Q: The most distinctive feature of this site is a tryptophan on a target strand, with a tyrosine before it and an isoleucine after it. The target is a YCII-related domain-containing protein from Arenicella, and the binder is a 73-residue minibinder.
Target sequence: MPVLVMCQDAENASELRQQHHAAHAEYIDTVLALVCVTGAMCQTPNAIENDTQEGTCFIFDTDDMAVARKLMKYDPYAQAGVYSEVAFVKFNPSAGYWISGIPGVMPGTGKNNG
Starting binder: DAARVLGLSPADAGRVFPFRFAAEDDDGVATLEGFMRLDPDPDSDDPDAYILSMEILYRGRTWRAFFRIRLPN

Folding the sequences together gives this model.
């Protein structure tokens, strides 16, 4: 069971991300075996480039919440105060994500093409 | 291997999938639900590159997250 970590950006996060980007990238490389994926919380997939990012999302390959908390404790962005809130959710990604008869519409379906 | 953790393949591209995962947080039993969509990454030359878009409903809030992933073969 992986752990989803949702990190909300603080008000001055953009400056802190810029200042600490290299340290964060180096840190992620050192723990890469535990990182399934990292992503941006934002309104569109281009938000990182447009500086409209609202947060960071991680999915860690661990079923131990204490490991996930430790990974965030040593994250240079967390230490620098990039995030105002960090939420940890252990989840079971079992089958069942297609339900017949439901119109599968993401908000802005045509806009997600690019 | 994020694709195998979430059970995604290239055949899922262009479709919206509702999800409802059993979950646990610091407050106990929880549910992680919402919608996900898989699209080829338009900014990459790698034919195995995709963007996973997730709309996540958690504790009465809606979150949108975007992940760049690879789905080989």
């Amino acid at each position: 069971m992986p752990v989803l970590v949702m990190c909300q950006d603080a008000e001055n996060a953009s400056e802190l991300r810029q200042q600490h980007h290299a340290a964060h990238a180096e840190y992620i490389d050192t723990v890469l075996a535990l990182v399934c994926v990292t992503g941006a919380m934002c309104q569109t997939p281009n938000a990182i480039e447009n500086d409209t990012q609202e947060g960071t999302c991680f999915i860690f390959d661990t079923d131990d919440m204490a490991v996930a908390r430790k990974l965030m404790k040593y994250d240079p962005y967390a230490q620098a105060g990039v995030y105002s809130e960090v939420a940890f959710v252990k989840f079971n990604p079992s089958a069942g994500y297609w339900i017949s008869g439901i119109p599968g519409v993401m908000p802005g379906t045509g806009k997600n093409n690019g | 291997d994020a694709a195998r953790v979430l059970g995604l393949s290239p055949a899922d591209a262009g479709r919206v999938f509702p999800f409802r995962f059993a979950a646990e947080d610091d407050d106990g039993v929880a549910t992680l639900e919402g919608f996900m969509r898989l699209d080829p990454d338009p900014d990459s030359d790698d034919p195995d590159a995709y963007i996973l878009s997730m709309e996540i409903l958690y504790r009465g809030r809606t979150w949108r997250a975007f992940f760049r992933i690879r789905l080989p073969n």
What meets that tryptophan, and how firm is the evidence?

A: It is target Trp98, and the binder's Phe17 packs against it and against target Tyr97. Around it lies a largely hydrophobic strand surface that includes target Leu4, Met6 and Phe91, with target Arg69 as a nearby charge. Binder strands also pair with target strands through their backbones: Arg64 and Phe66 with target Cys42 and Ala40, Ala22 and Glu24 with target Asn92 and Lys90. The structures and the binding effects are both computed, and no experiment has tested them.

Q: The first trial puts asparagine in place of Glu24 and lysine in place of Leu32. What happens?

A: Glu24 pairs with target Lys90 through its backbone, and Leu32 packs on target Leu4 and Phe91. The calculation is neutral, so the starting design remains the current lead. Asn24 only comes near target Arg69, Lys32 finds no lasting partner, and the binder settles differently. Phe19 now reaches target Phe91, which may offset the losses.

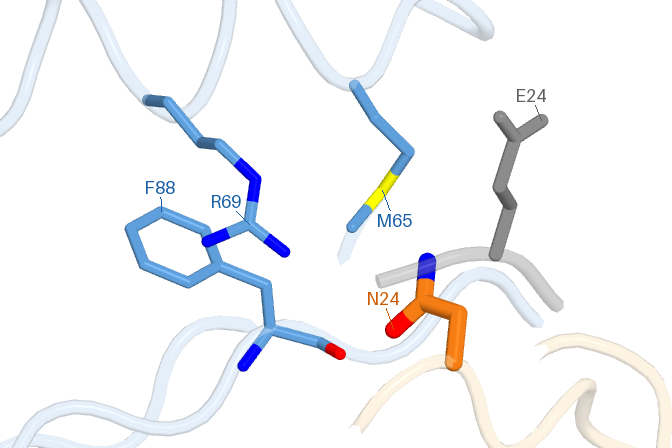
Asparagine in place of Glu24, near target Met65, Arg69 and Phe88, with the old binder laid onto the new pose; old side chain gray, new one orange, target residues blue. Only one of the repeated predictions is pictured each time, with dashes for its possible hydrogen bonds; only those that persist from model to model count as bonds in the text.

Q: Next, tyrosine in place of Arg64, alone. What does the arginine do beforehand?

A: It contributes only backbone pairing with target Cys42. With tyrosine, the modelled interface improves, and this mutation is carried forward. The pairing stays, and the side chain now covers target Cys42, Gln43, Thr44 and Pro45. An aromatic ring probably suits this mostly uncharged stretch better than a charged chain.

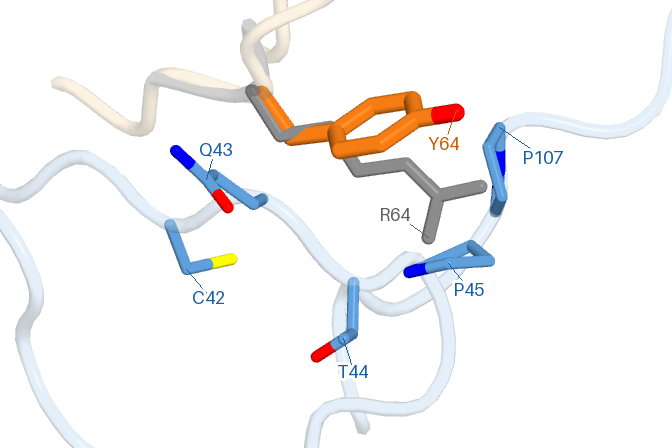
Tyrosine in place of Arg64, with target Cys42, Gln43, Thr44, Pro45 and Pro107.

Q: On that lead, a trial combines phenylalanine in place of Arg4, asparagine in place of Val5 and glutamine in place of Asp43. Does it help?

A: Arg4 forms a salt bridge with target Asp61, Val5 packs on target Pro2 and Cys36, and Asp43 has no lasting contact. Predicted binding is essentially unchanged, and the lead stands. Phe4 moves onto target Cys36, Asn5 merely approaches target Pro93, and Gln43 remains idle. New hydrophobic contact may be making up for the lost charge pair, but the trial can't separate the three.

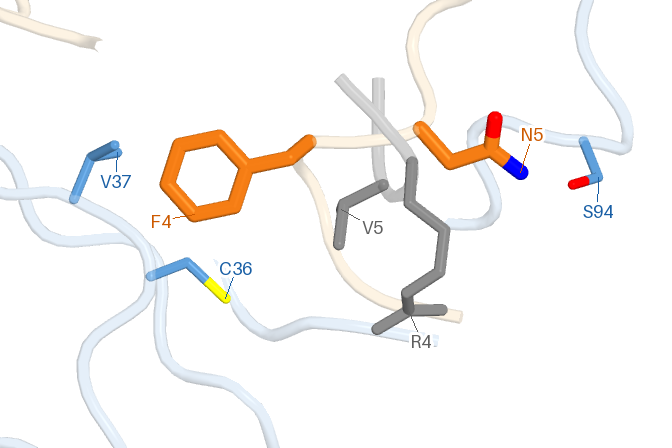
Phenylalanine in place of Arg4 and asparagine in place of Val5, with target Cys36, Val37 and Ser94; the old binder is laid onto the new pose.

Q: What about isoleucine in place of Phe21?

A: Phe21 lies against target Phe91, Asn92, Pro93, Gly96 and Trp98. The model sees no real difference, so phenylalanine stays. Ile21 keeps only target Phe91 and Asn92. The shorter contact list would suggest a loss, so the contacts don't explain this result.

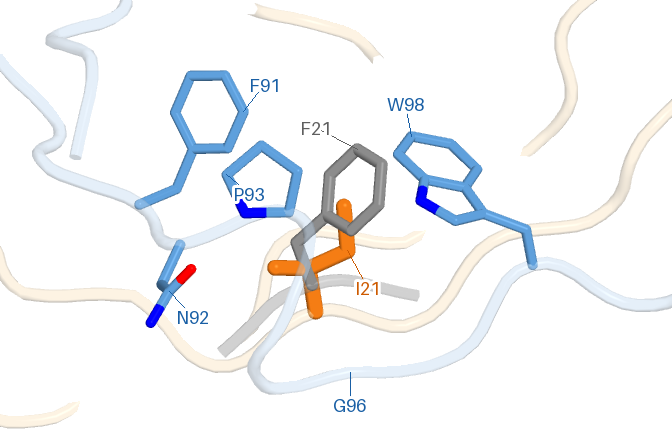
Isoleucine in place of Phe21, with target Phe91, Asn92, Pro93, Gly96 and Trp98.

Q: Another trial brings threonine in place of Asp1, methionine in place of Phe35 and valine in place of Ile56. What do those residues hold?

A: Asp1 sits near target Cys36 and Asp61, Phe35 packs on target Met106, and Ile56 on target Leu4. The trio is expected to reduce affinity, and it is dropped. Thr1 stays close to target Cys36, but Met35 and Val56 both lose their partners. Valine's smaller size may leave target Leu4 uncovered, though no single mutation can be blamed.

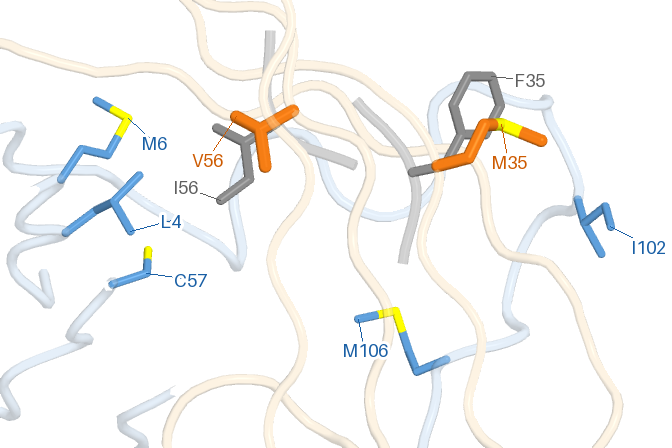
Methionine in place of Phe35 and valine in place of Ile56, with target Leu4, Met6, Cys57, Ile102 and Met106.

Q: And isoleucine in place of Asp26 with methionine in place of Phe66?

A: Asp26 has a salt bridge with target Arg69. Phe66 pairs with target Ala40 through its backbone and rests on target Thr109. The prediction comes out level, and the lead is kept. Ile26 only nears target Phe88, while Met66 retains the pairing and turns to target Ile48. Hydrophobic contact from Met66 may compensate for the missing charge pair.

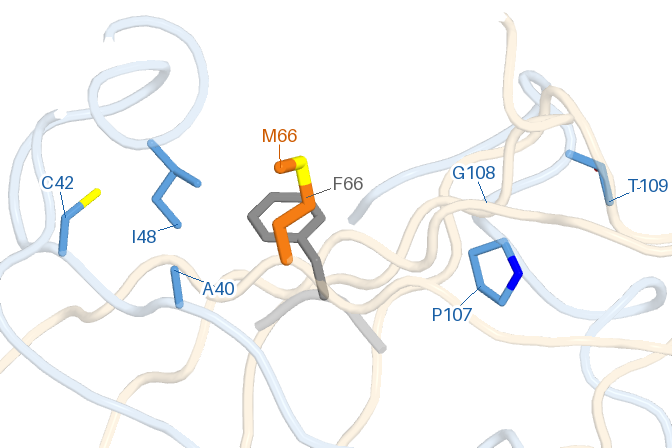
Methionine in place of Phe66, with target Ala40, Cys42, Ile48, Pro107, Gly108 and Thr109.

Q: Suppose lysine goes in place of Asp1, tyrosine in place of Val5 and isoleucine in place of Ala65?

A: Asp1 is again near target Cys36 and Asp61, Val5 covers target Pro2 and Cys36, and Ala65 touches target Cys57. By the model, this version is less likely to bind, and the lead is unchanged. Lys1 stays near target Cys36, Tyr5 keeps only target Pro2, and Ile65 adds target Met41. Meanwhile Arg4 loses its salt bridge with target Asp61, and Tyr64 its packing on target Cys42. The larger side chains may be disturbing their neighbors.

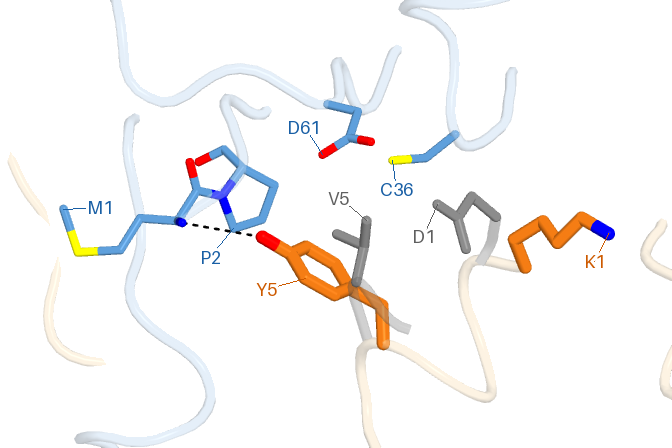
Tyrosine in place of Val5 and lysine in place of Asp1, with target Met1, Pro2, Cys36 and Asp61.

Q: Position 21 returns with valine in place of Phe21, plus tryptophan in place of Asp41. Is that different?

A: Phe21 has the five partners already described, and Asp41 has none. Again the calculation shows no clear preference, so neither mutation is kept. Val21 holds all five and adds target Ala95, while Trp41 touches nothing lastingly. Position 21 seems to accept hydrophobic side chains of several sizes.

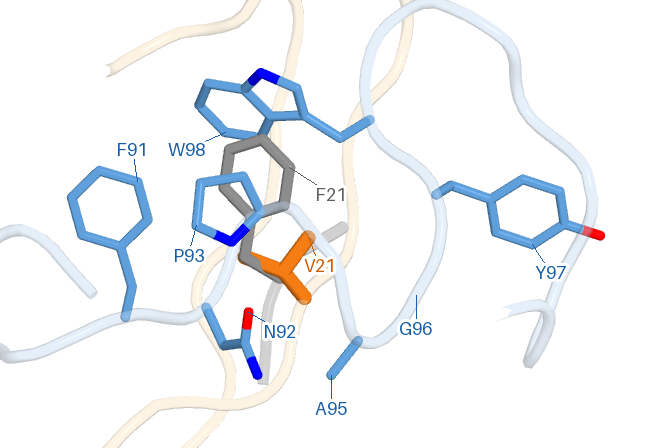
Valine in place of Phe21, with target Phe91, Asn92, Pro93, Ala95, Gly96, Tyr97 and Trp98.

Q: Then valine in place of Asp26, leucine in place of Ile51 and phenylalanine in place of Ile56?

A: Asp26 bridges to target Arg69, Ile51 is without a lasting contact, and Ile56 packs on target Leu4. The combination is disfavored by the calculation and set aside. Val26 only approaches target Phe88, Leu51 stays unengaged, and Phe56 swaps target Leu4 for target Met6. Phenylalanine may be too large to keep isoleucine's place against target Leu4.

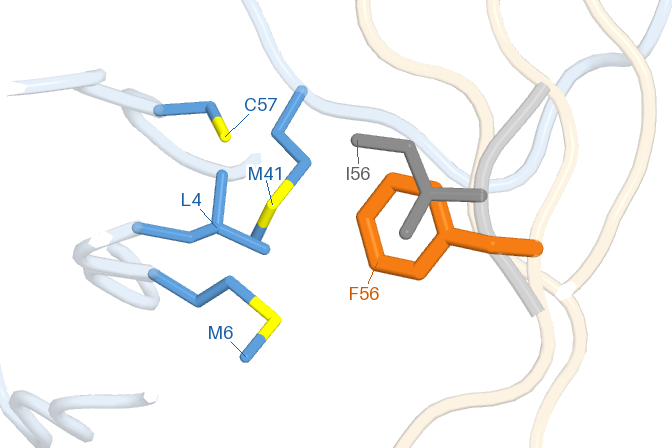
Phenylalanine in place of Ile56, with target Leu4, Met6, Met41 and Cys57.

Q: What of arginine in place of Gly7 together with lysine in place of Phe35?

A: Gly7 has no steady partner, and Phe35 packs on target Met106. This pair is more likely to bind, by the model, and both mutations join the current lead. Yet Arg7 only comes close to target Ser100, Lys35 contacts nothing lastingly, and the binder shifts, giving up several contacts with target Met106 and Ile99. The listed contacts don't account for the gain, nor can it be assigned to either mutation.

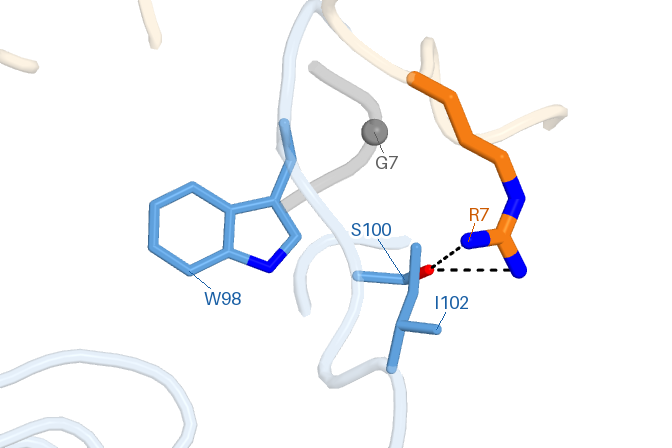
Arginine in place of Gly7, with target Trp98, Ser100 and Ile102; the old binder is laid onto the new pose.

Q: With Arg7 and Lys35 in place, consider leucine for Phe19, serine in place of Ala22 and glycine in place of Ala23.

A: Phe19 is near target Tyr97, Ala22 pairs with target Asn92 through its backbone, and Ala23 packs on target Phe91. The modelled interface deteriorates, so the lead holds. Ser22 preserves the pairing, but Leu19 loses touch and Gly23 only skims target Lys90 and Phe91. Glycine has no side chain to cover target Phe91, a possible contributor.

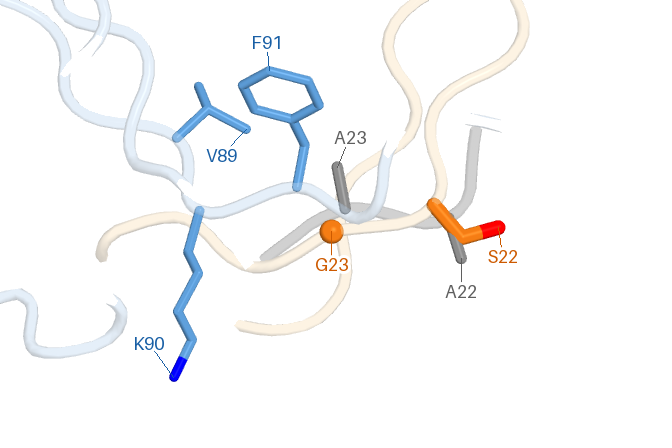
Serine in place of Ala22 and glycine in place of Ala23, with target Val89, Lys90 and Phe91.

Q: How does arginine in place of Pro18 fare alongside alanine in place of Glu24?

A: Pro18 is close to target Tyr97, and Glu24 pairs with target Lys90. Expected affinity hardly moves, and the lead stays as it is. Arg18 now packs on target Ile99, and Ala24 keeps the pairing. Since that pairing runs through the backbone, the glutamate side chain may matter little.

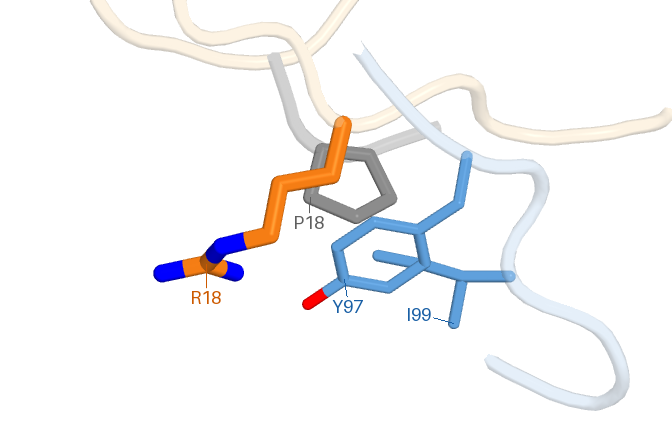
Arginine in place of Pro18, with target Tyr97 and Ile99.

Q: And the same arginine in place of Pro18, now with proline in place of Ala22?

A: Pro18 starts near target Tyr97, and Ala22 pairs with target Asn92. This too is a tie in the prediction, and nothing is carried forward. Arg18 again reaches target Ile99. Pro22 retains the pairing and also packs on target Asn92, with no evident benefit from the extra contact.

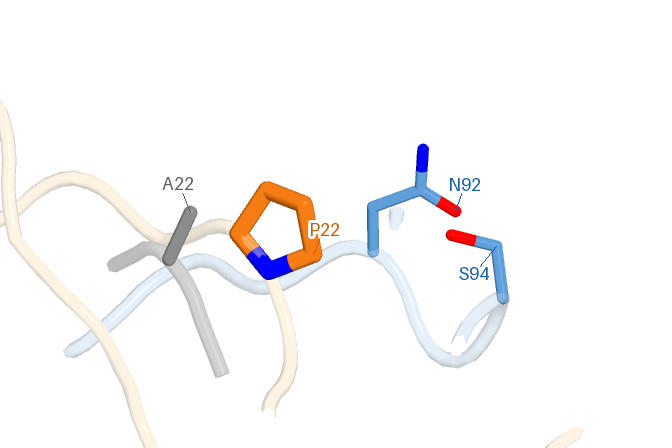
Proline in place of Ala22, with target Asn92 and Ser94.

Q: Next come tyrosine in place of Asp25 and serine in place of Tyr58. Which contacts are at stake?

A: Asp25 is near target Phe88, and Tyr58 covers target Met6 and Val89. The change is expected to reduce affinity, and the lead keeps both original residues. Tyr25 takes up target Val89, while Ser58 retains only target Met6. Serine is small and polar, so it probably covers this hydrophobic patch less well.

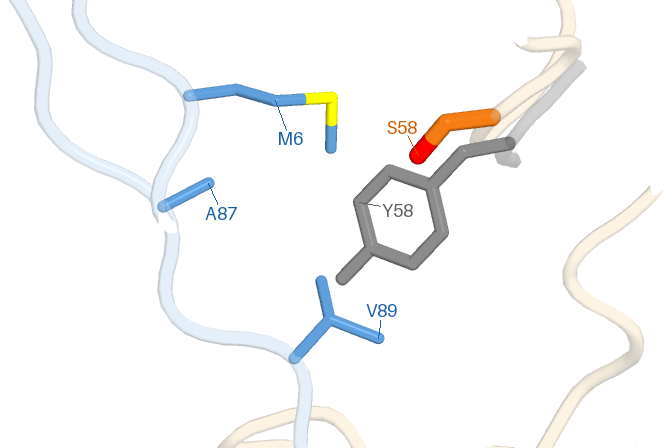
Serine in place of Tyr58, with target Met6, Ala87 and Val89.

Q: What if phenylalanine goes in place of Leu8, asparagine in place of Asp26 and asparagine in place of Leu32?

A: Leu8 packs on target Ile99, Asp26 bridges to target Arg69, and Leu32 covers target Leu4 and Phe91. Binding is strongly disfavored by the calculation, and the lead remains. None of the three new residues keeps a lasting contact, and Ala22 loses its pairing with target Asn92. Neutral asparagine can't replace aspartate's charge, which may be part of the large loss.

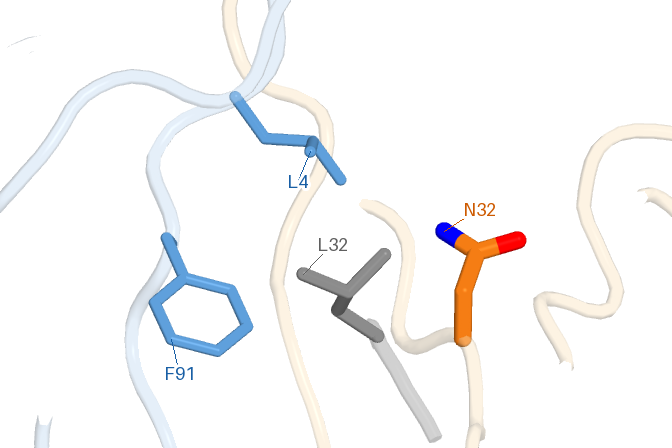
Asparagine in place of Leu32, with target Leu4 and Phe91.

Q: Now phenylalanine in place of Leu6, asparagine in place of Asp26 and serine in place of Met54?

A: Leu6 packs on target Tyr97 and pairs with target Trp98 through its backbone. Asp26 has its salt bridge, and Met54 lies near target Ile59. By the model, the result is less likely to bind, and it isn't adopted. Phe6 stays close but loses the pairing, Asn26 is merely near target Arg69, and Ser54 drops away. The bulkier phenylalanine may fit poorly beside target Trp98, though the three changes are inseparable.

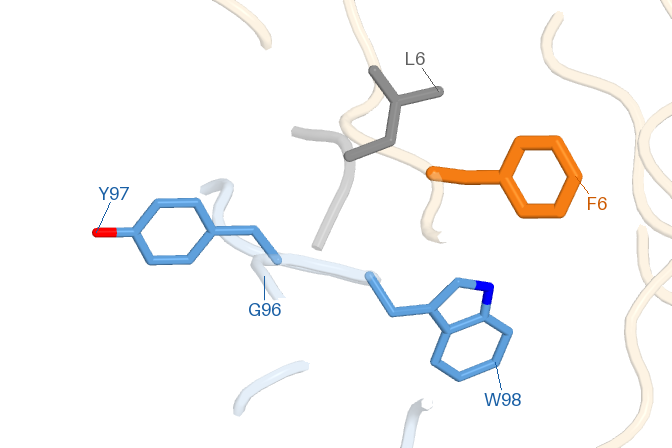
Phenylalanine in place of Leu6, with target Gly96, Tyr97 and Trp98.

Q: Alanine in place of Glu24 returns, with leucine in place of Phe67 and phenylalanine in place of Ile69. What then?

A: Glu24 pairs with target Lys90, Phe67 packs on target Val37, Thr38, Gly39 and Cys57, and Ile69 is near target Val37 and Met106. The modelled interface deteriorates sharply, and the lead is retained. Ala24 keeps its pairing, Leu67 keeps all four partners, and Phe69 packs on target Val37. Those contacts don't explain so large a drop; leucine's lack of an aromatic ring is one possible factor.

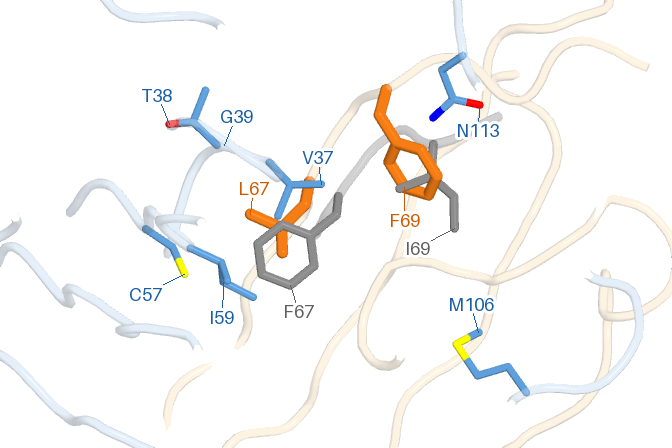
Leucine in place of Phe67 and phenylalanine in place of Ile69, with target Val37, Thr38, Gly39, Cys57, Ile59, Met106 and Asn113.

Q: And isoleucine in place of Leu32, lysine in place of Arg61 and tyrosine in place of Phe66?

A: Leu32 covers target Leu4 and Phe91, Arg61 is near target Gln8 and Gln43, and Phe66 pairs with target Ala40 while packing on target Ile48. Together they are expected to enhance affinity, and all three enter the lead. Ile32 keeps both partners, and Lys61 stays near target Gln43. Tyr66 keeps the pairing, and its side chain hydrogen-bonds to the backbone of target Asn46 and Ala47. That added polar contact may help, but the trial doesn't isolate it.

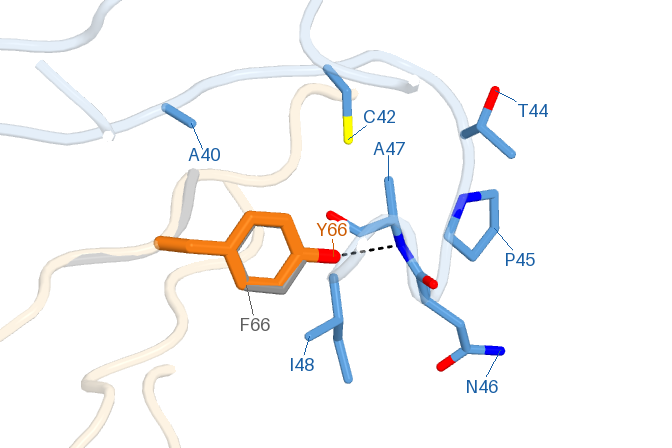
Tyrosine in place of Phe66, with target Ala40, Cys42, Thr44, Pro45, Asn46, Ala47 and Ile48.

Q: Where does that leave the design?

A: This lead is the overall best, and its predicted binding is far better than the starting design's. It carries Arg7, Ile32, Lys35, Lys61, Tyr64 and Tyr66.
Final binder: DAARVLRLSPADAGRVFPFRFAAEDDDGVATIEGKMRLDPDPDSDDPDAYILSMEILYRGKTWYAYFRIRLPN

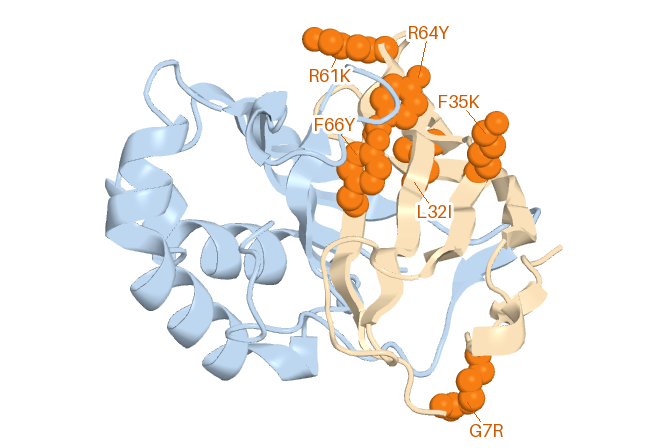
The whole final complex, target pale blue and binder pale orange, with the side chains that differ from the start as orange spheres.

Q: So what does this target want from a binder?

A: The predictions favor a binder that pairs its strands with the target's and covers the hydrophobic surface between them. The clearest lesson is at position 64, where tyrosine, tested alone, does better than arginine against target Cys42 to Pro45. Tyrosine at 66 also looks attractive, as it combines backbone pairing with side-chain hydrogen bonds, but it arrives with two other mutations.

Position 32 appears to want leucine or isoleucine against target Leu4 and Phe91. Asparagine there belongs to a much weaker combination, although lysine is tolerated in another. Isoleucine at 56 is worth keeping, since both replacements lose target Leu4 in losing trials. Leucine at 6, tyrosine at 58 and phenylalanine at 67 are also sensible to retain, with the same caution about combined changes. Position 21 is more forgiving and needs only a hydrophobic side chain.

Aspartate at 26 offers target Arg69 an opposite charge. Asparagine and valine there appear only in losing trials, but isoleucine appears in a neutral one, so the salt bridge looks useful rather than essential. Positions 18, 22 and 24 tolerate several side chains, provided the backbone pairing at 22 and 24 survives. Arg7 and Lys35 are favored as a pair, for reasons the contacts leave open.

What the predictions advise against is putting small or polar residues over the hydrophobic patches, enlarging side chains that already fit closely, and changing several anchors at once.